The target is acyl carrier protein (ACP) from Mycoplasmopsis.

Target sequence: MNTREIIIKKLQNLTKVKFNEDSLLEDLKIDSLDLAELIIEAEQAFEISIDDNKLNDVKTVKDVILLIENSN

Starting minibinder sequence: MMSGAQREEFMRSQMTFIRGLRRRGFRLDPAEHRKLAANRLQDFLDVEDPEDPAFQALVDDLLEEIVELAAEDERRGGPAANQ

Backbone model:
């Protein structure tokens, strides 16, 4: 599974709300703990380190994907 | 159910996650500990029905140990922490 597919699968497990890349994480009921869980799982799965300061700029599904892809 | 080896593996993984969350500034209360434990245990055991009373009972059993270990891990001692 590629990076994008893994992230989308994790988001599908974190929310019951249907989404696309433009969806706001807030609208998906994804709080900061849920996001942190996803980030830690991505760091482990891809053996990368994601900068905590960049997490403050993450608002949409696309933002999460790009952050993880750019850190890989 | 859950073997002793599975329990040990899950607990080790859970403590790693809790440490990661703590480094990011999260301090989990017991309800948040339970939410995280249930989500991750469901995935770990591939449980289809998380409302199953047997699964919920297992989460509650592990939660007591998780909360204790998380509290102990947070109370890092000085030089004796390596012992």

All structures and binding changes described here are computed predictions, not measurements.

## Round 1: E32F+N39D

Both substitutions sit in the binder's second helix, where E32 rests against target L33 and N39 grazes target E37. Binding-wise, the variant is predicted to be about unchanged, so the starting design remains the baseline.

F32 still meets target L33, while D39 has no lasting contact. Binder L21 and L28 lose target L33, and binder K35 loses its salt bridge to target D31, which may cancel any benefit of the hydrophobic ring.

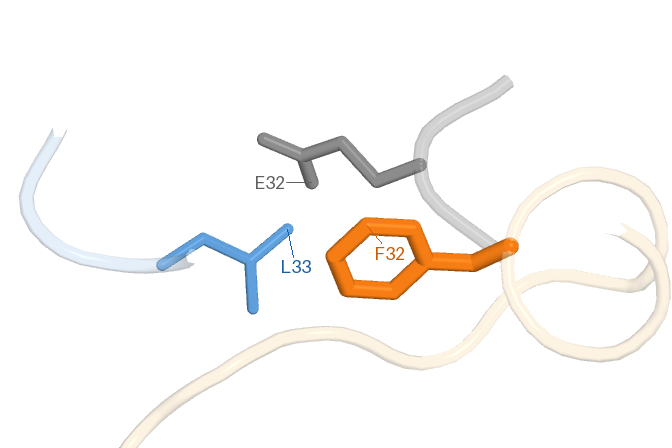
E32F beside target L33, with the old side chain gray, the new one orange and the target blue. Throughout, dashed lines are the polar contacts of just the one model drawn; the text counts only contacts that most of the models share.

## Round 2: R23E

Binder R23, in the first helix, has no stable contact with the target. Reversing its charge is predicted to stabilize the complex, and R23E joins the baseline.

E23 makes no stable contact either, but a salt bridge appears between binder R40 and target E41. Less positive charge may shift how the binder settles, though no direct contact explains the gain.

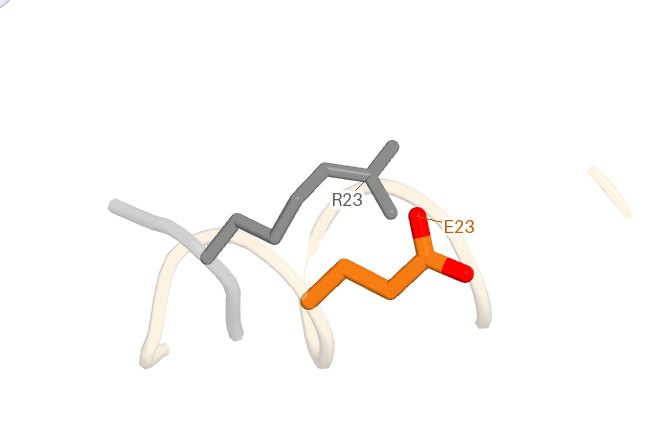
R23E, with no target residue close enough to draw.

## Round 3: L21E+F26I+L36S+E51R

In the binder, first-helix L21 covers target L33, A36 and I40, and loop residue F26 covers target S32, L33 and A36. Binder L36 leans on target E37, and binder E51 pairs with target K16. Our computational screen predicts roughly unchanged binding, and the baseline stays.

E21 touches target I40 and the like-charged E37, I26 keeps only faint contacts, and R51 loses its partner. New interactions may compensate: S36 hydrogen-bonds to target E37, binder T16 makes a backbone hydrogen bond with target Q44, and binder D43 pairs with target K10.

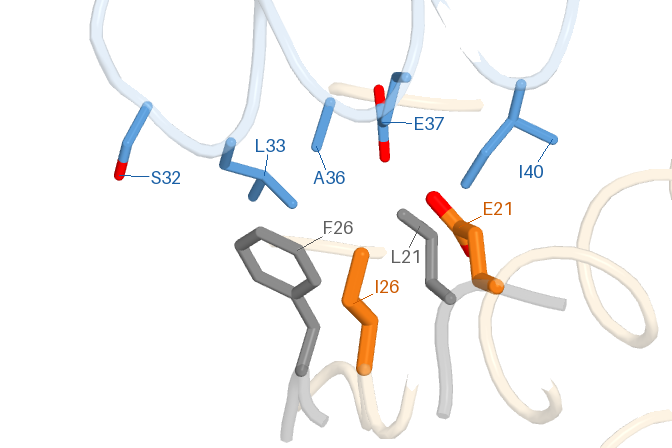
L21E+F26I with target S32, L33, A36, E37 and I40.

## Round 4: F26T

This substitution removes the binder ring lying across target S32, L33 and A36. Predicted binding is about the same, and the baseline keeps F26.

The smaller threonine makes no sustained contact, while binder D43 gains a salt bridge to target K10 and approaches the like-charged target E37. The ring seems dispensable in this background.

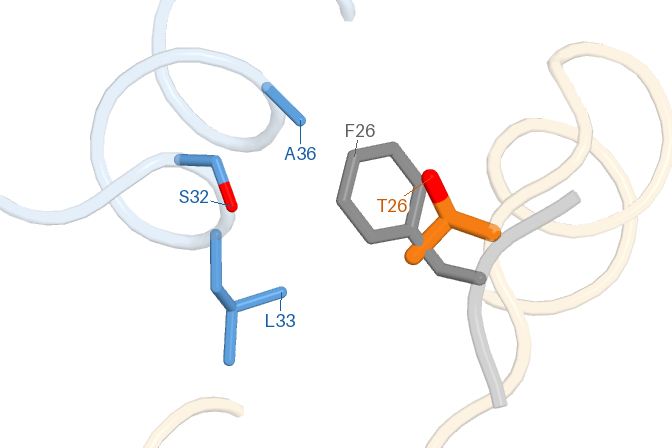
F26T with target S32, L33 and A36.

## Round 5: E32G

Binder E32, which lies against target L33, loses its side chain. The modelled complex is about as stable as before, so the baseline holds.

Glycine only brushes target L33, suggesting that the glutamate's packing contributes little.

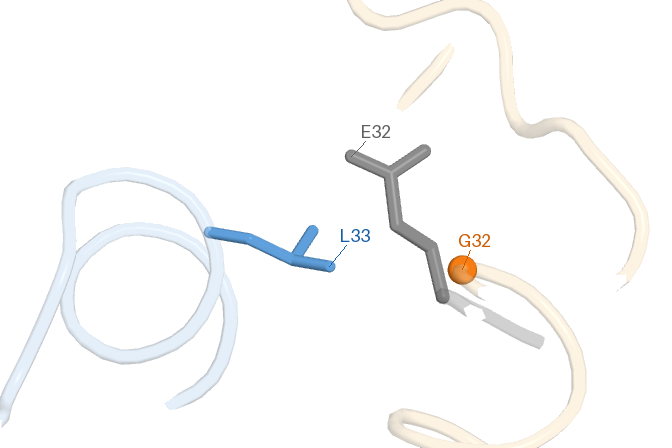
E32G beside target L33.

## Round 6: R24V+E51G

Binder R24, in the first helix, touches target I40, forms salt bridges with target E43 and D52, and hydrogen-bonds to the backbone of target I50. Binder E51 pairs with target K16 from a loop. The screen predicts much weaker binding, and both substitutions are dropped.

The variant cannot be placed reliably on the target. Since E51R was tolerated in round 3, the likelier cause is R24V, as valine has neither arginine's reach nor its charge.

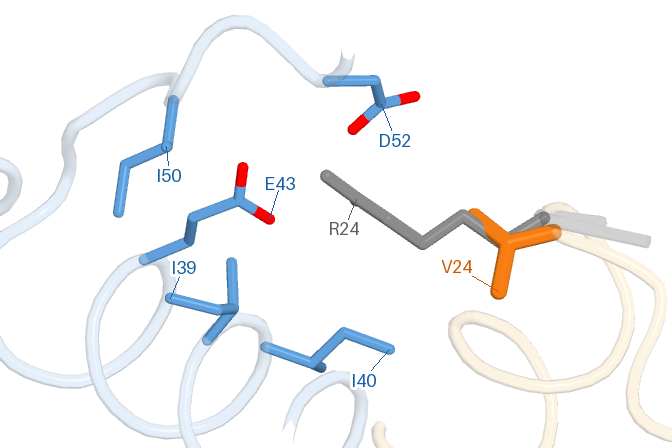
R24V with target I39, I40, E43, I50 and D52.

## Round 7: L21K+F26I

Binder L21 and F26 together cover target S32, L33, A36 and I40. Predicted binding is severely impaired, and the baseline stands.

No dependable binding arrangement emerges. Lysine may be a poor fit for this hydrophobic patch, but round 3 tolerated a glutamate here alongside F26I and other changes, so the sign of the charge or the accompanying substitutions probably matter.

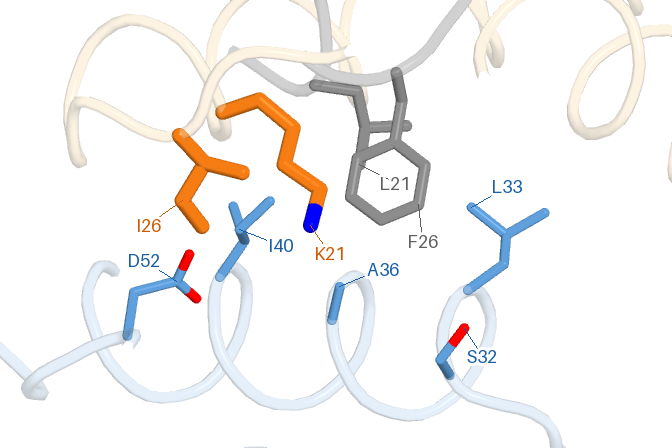
L21K+F26I with target S32, L33, A36, I40 and D52.

## Round 8: E32I+R40Q

On the binder's second helix, E32 contacts target L33 and R40 forms a salt bridge with target E41. The pair is predicted to destabilize the complex greatly and is set aside.

The docking is too uncertain to read contacts from. Losing the salt bridge without compensation may be costly in this background, but neither substitution is tested alone.

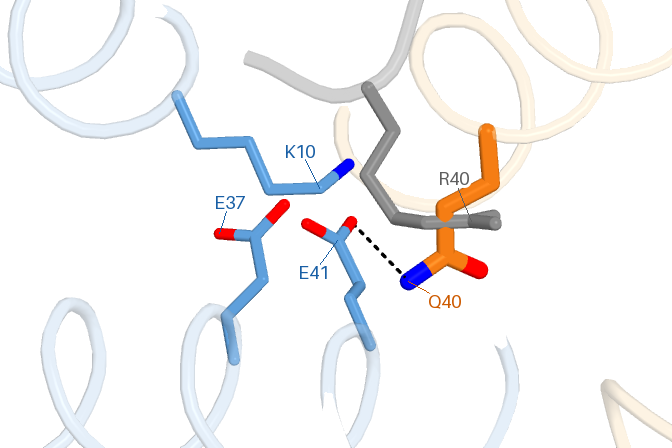
R40Q with target K10, E37 and E41.

## Round 9: N39H+R40T

In the baseline, binder N39 hydrogen-bonds to target E37, and its neighbor R40 pairs with target E41. The screen predicts much stronger binding, making this the new baseline.

H39 keeps the hydrogen bond and also nestles against target L14 and E37, while T40 only skims that glutamate. Binder T16 gains target Q44 and binder D43 pairs with target K10, though binder R24 leaves target I40. Histidine's mix of flat surface and hydrogen bonding plausibly helps, but the credit belongs to the pair.

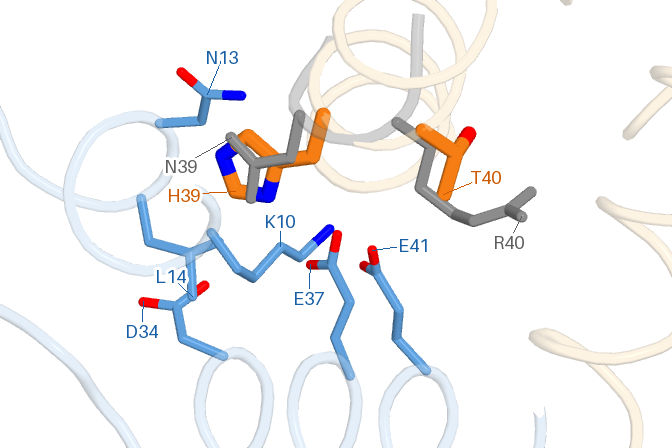
N39H+R40T with target K10, N13, L14, D34, E37 and E41.

## Round 10: E32D+K35R+T40N+D46G

Binder E32 touches target L33, and T40 grazes target E37. Salt bridges link binder K35 to target D31 and D34, and binder loop residue D46 to target K9. Binding-wise, the variant is predicted to be heavily impaired, and it is not kept.

D32 and R35 preserve their partners, and N40 brushes target E37 and E41, but G46 loses the salt bridge. Binder L36 gains target L33, while binder T16 and F17 lose target Q44 and E41, respectively. The missing charge at position 46 is a plausible, unproven cause.

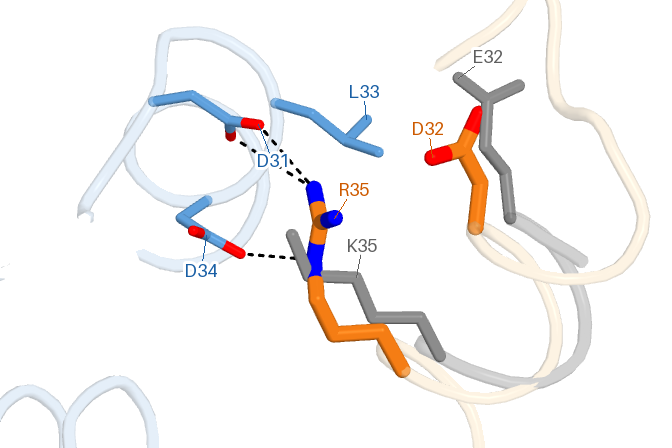
K35R+E32D with target D31, L33 and D34.

## Round 11: F17L

Binder F17, in the first helix, lies against target E37, I40 and E41. The substitution leaves the computed stability of the complex essentially unchanged, and the baseline stays.

Leucine retains target E37 and I40, and binder R24 regains target I40. Binder T16 loses target Q44, and binder D43 moves away from target N13 and E41. A smaller hydrophobic side chain appears sufficient.

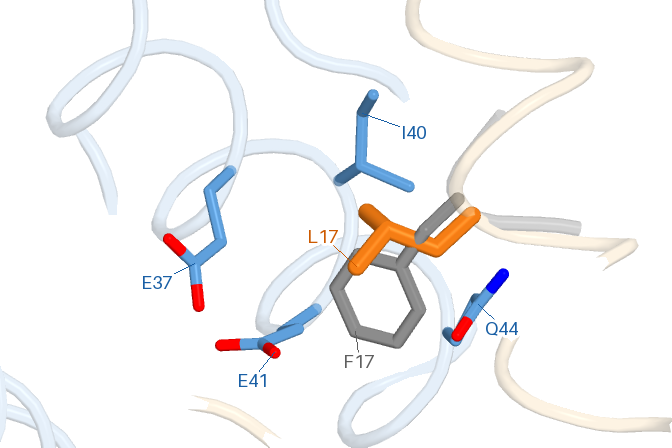
F17L with target E37, I40, E41 and Q44.

## Round 12: T40Q

Binder T40 makes only glancing contact with target E37. The screen predicts that glutamine weakens binding, so the baseline keeps threonine.

Q40 hydrogen-bonds to target E37 and E41, but binder T16 loses target Q44 and binder D43 loses its hydrogen bond to target N13. The local gains may not repay the losses elsewhere.

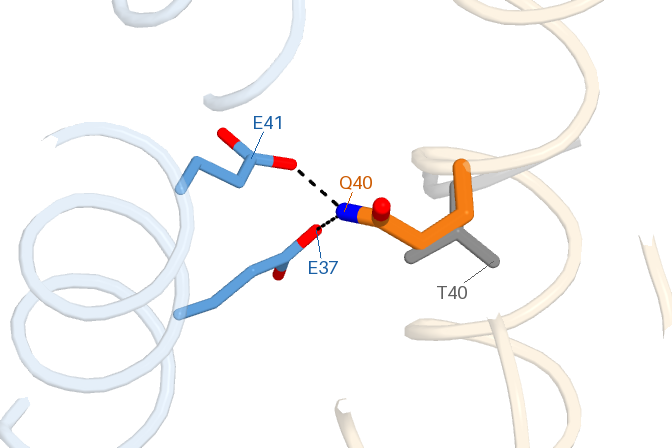
T40Q with target E37 and E41.

## Round 13: F17L+E51D

Binder F17 contacts target E37, I40 and E41, while binder E51 pairs with target K16. Predicted binding is about unchanged, and the baseline holds.

The shorter D51 still reaches target K16, and the other contacts shift as in round 11. Either acid seems to serve in this loop.

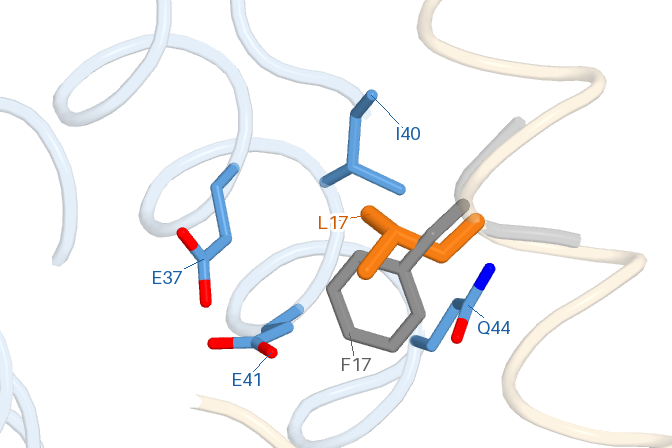
F17L with target E37, I40, E41 and Q44.

## Round 14: T16R+T40Q

Binder T16, in the first helix, rests on target Q44, and binder T40 skims target E37. The pair is predicted to destabilize the complex sharply and is discarded.

R16 finds no steady partner. Q40 again bonds to target E37 and E41, and binder D43 again loses target N13. The drop exceeds that of T40Q alone, suggesting that the long, charged arginine adds a cost here.

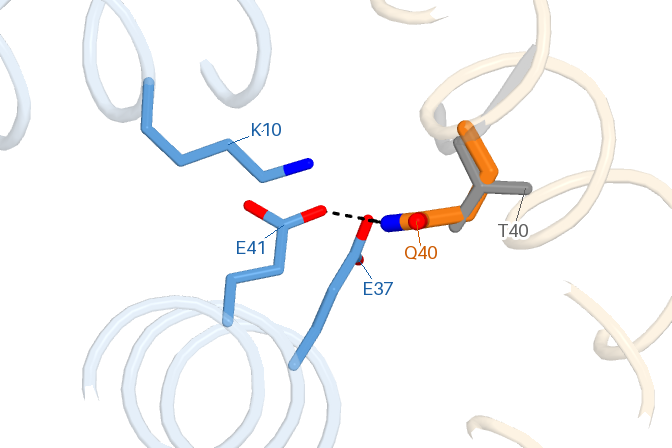
T40Q with target K10, E37 and E41.

## Round 15: F17L+E32D+T40Q+E51D

Binder F17 covers target E37, I40 and E41. Binder E32, T40 and E51 meet target L33, E37 (faintly) and K16, respectively. The screen predicts stronger binding, and all four substitutions enter the baseline.

L17 holds target E37 and I40, D32 keeps target L33, Q40 hydrogen-bonds to target E37 and E41, and D51 only grazes target K16. Binder R24 regains target I40. Each substitution has already appeared in a neutral or worse variant, so the benefit seems to depend on the combination. The contacts do not explain why.

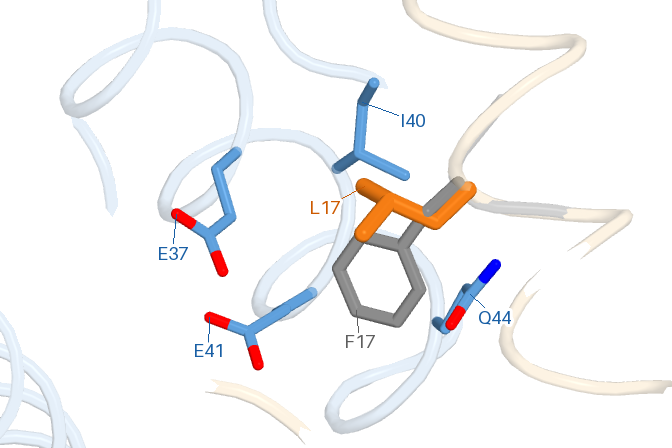
F17L with target E37, I40, E41 and Q44.

## Round 16: G20D+F26V

Binder G20, in the first helix, lightly touches target I40, and binder F26 covers target S32, L33 and A36. Predicted binding is greatly impaired, so neither substitution is kept.

D20 sits near target E43, V26 makes no lasting contact, and binder L17 loses target E37. Repulsion between the acids may compound the lost packing.

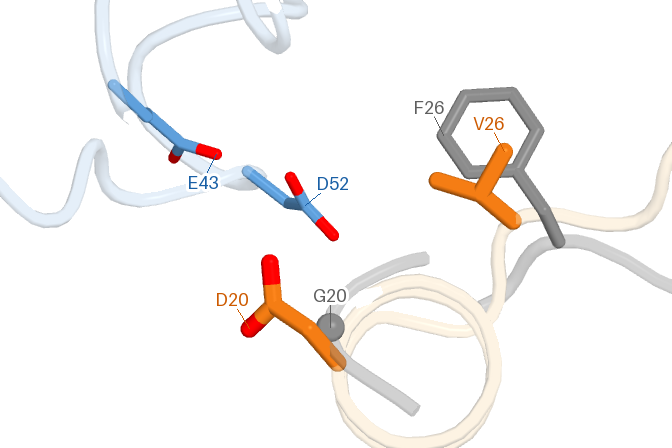
G20D+F26V with target E43 and D52, the old binder laid onto the new pose.

## Round 17: L21M+F26M+D32W+Q40Y

Binder L21, F26 and D32 gather around target L33, while binder Q40 bonds to target E37 and E41. The modelled complex is strongly destabilized, and the baseline stands.

There is no trustworthy placement to inspect. The bulky tryptophan and tyrosine might crowd the interface, but no single substitution can be blamed.

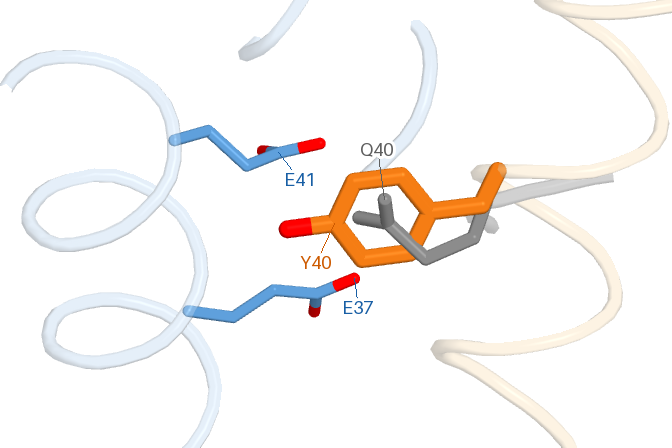
Q40Y with target E37 and E41, the variant laid onto the earlier design's pose.

## Round 18: F26R

Arginine replaces the binder ring that spans target S32, L33 and A36. The screen predicts weaker binding, and F26 stays.

R26 hydrogen-bonds to target S32 and still touches target L33, but loses target A36. A charged tip probably suits this largely nonpolar spot less well than the ring.

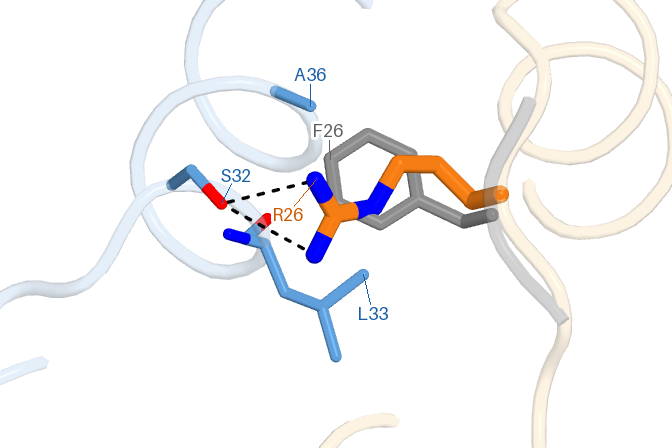
F26R with target S32, L33 and A36.

## What this target wants

The best design is the round 15 variant, F17L+R23E+E32D+N39H+R40Q+E51D relative to the start. Its predicted binding is far better than the start's, and its interface is modelled with confidence.

Final sequence: MMSGAQREEFMRSQMTLIRGLRERGFRLDPADHRKLAAHQLQDFLDVEDPDDPAFQALVDDLLEEIVELAAEDERRGGPAANQ

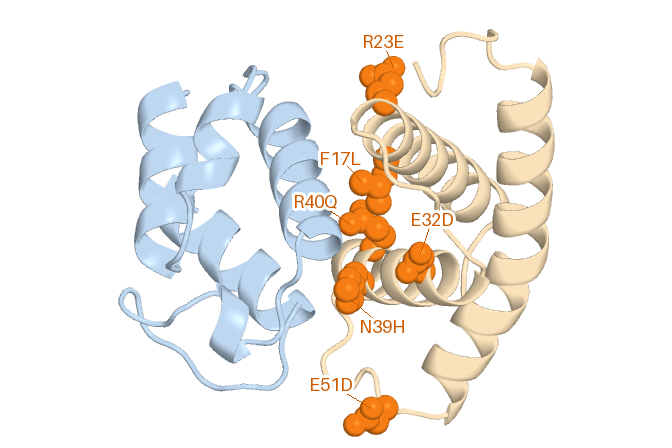
The final complex, with the target pale blue, the binder pale orange and side chains that differ from the start as orange spheres.

The predictions favor hydrophobic cover for target L33, A36 and I40, supplied by binder L17, L21, F26 and L28. There is some slack: position 17 accepts leucine or phenylalanine, and position 26 tolerates threonine in an earlier background.

Around that patch, they favor complementary charges: binder R24 against target E43 and D52, binder K35 against target D31 and D34, and binder D43 and D46 against target K10 and K9. Near target E37, the preferred pairing is binder H39 with a neutral polar residue at 40, threonine or glutamine depending on the other substitutions. Glutamate is favored over arginine at binder position 23, despite making no steady contact.

The predictions argue against arginine at binder position 26. On the less direct evidence of combined substitutions, they also discourage removing binder R24 or D46, or introducing arginine at 16, aspartate at 20, lysine at 21, or large aromatics at both 32 and 40.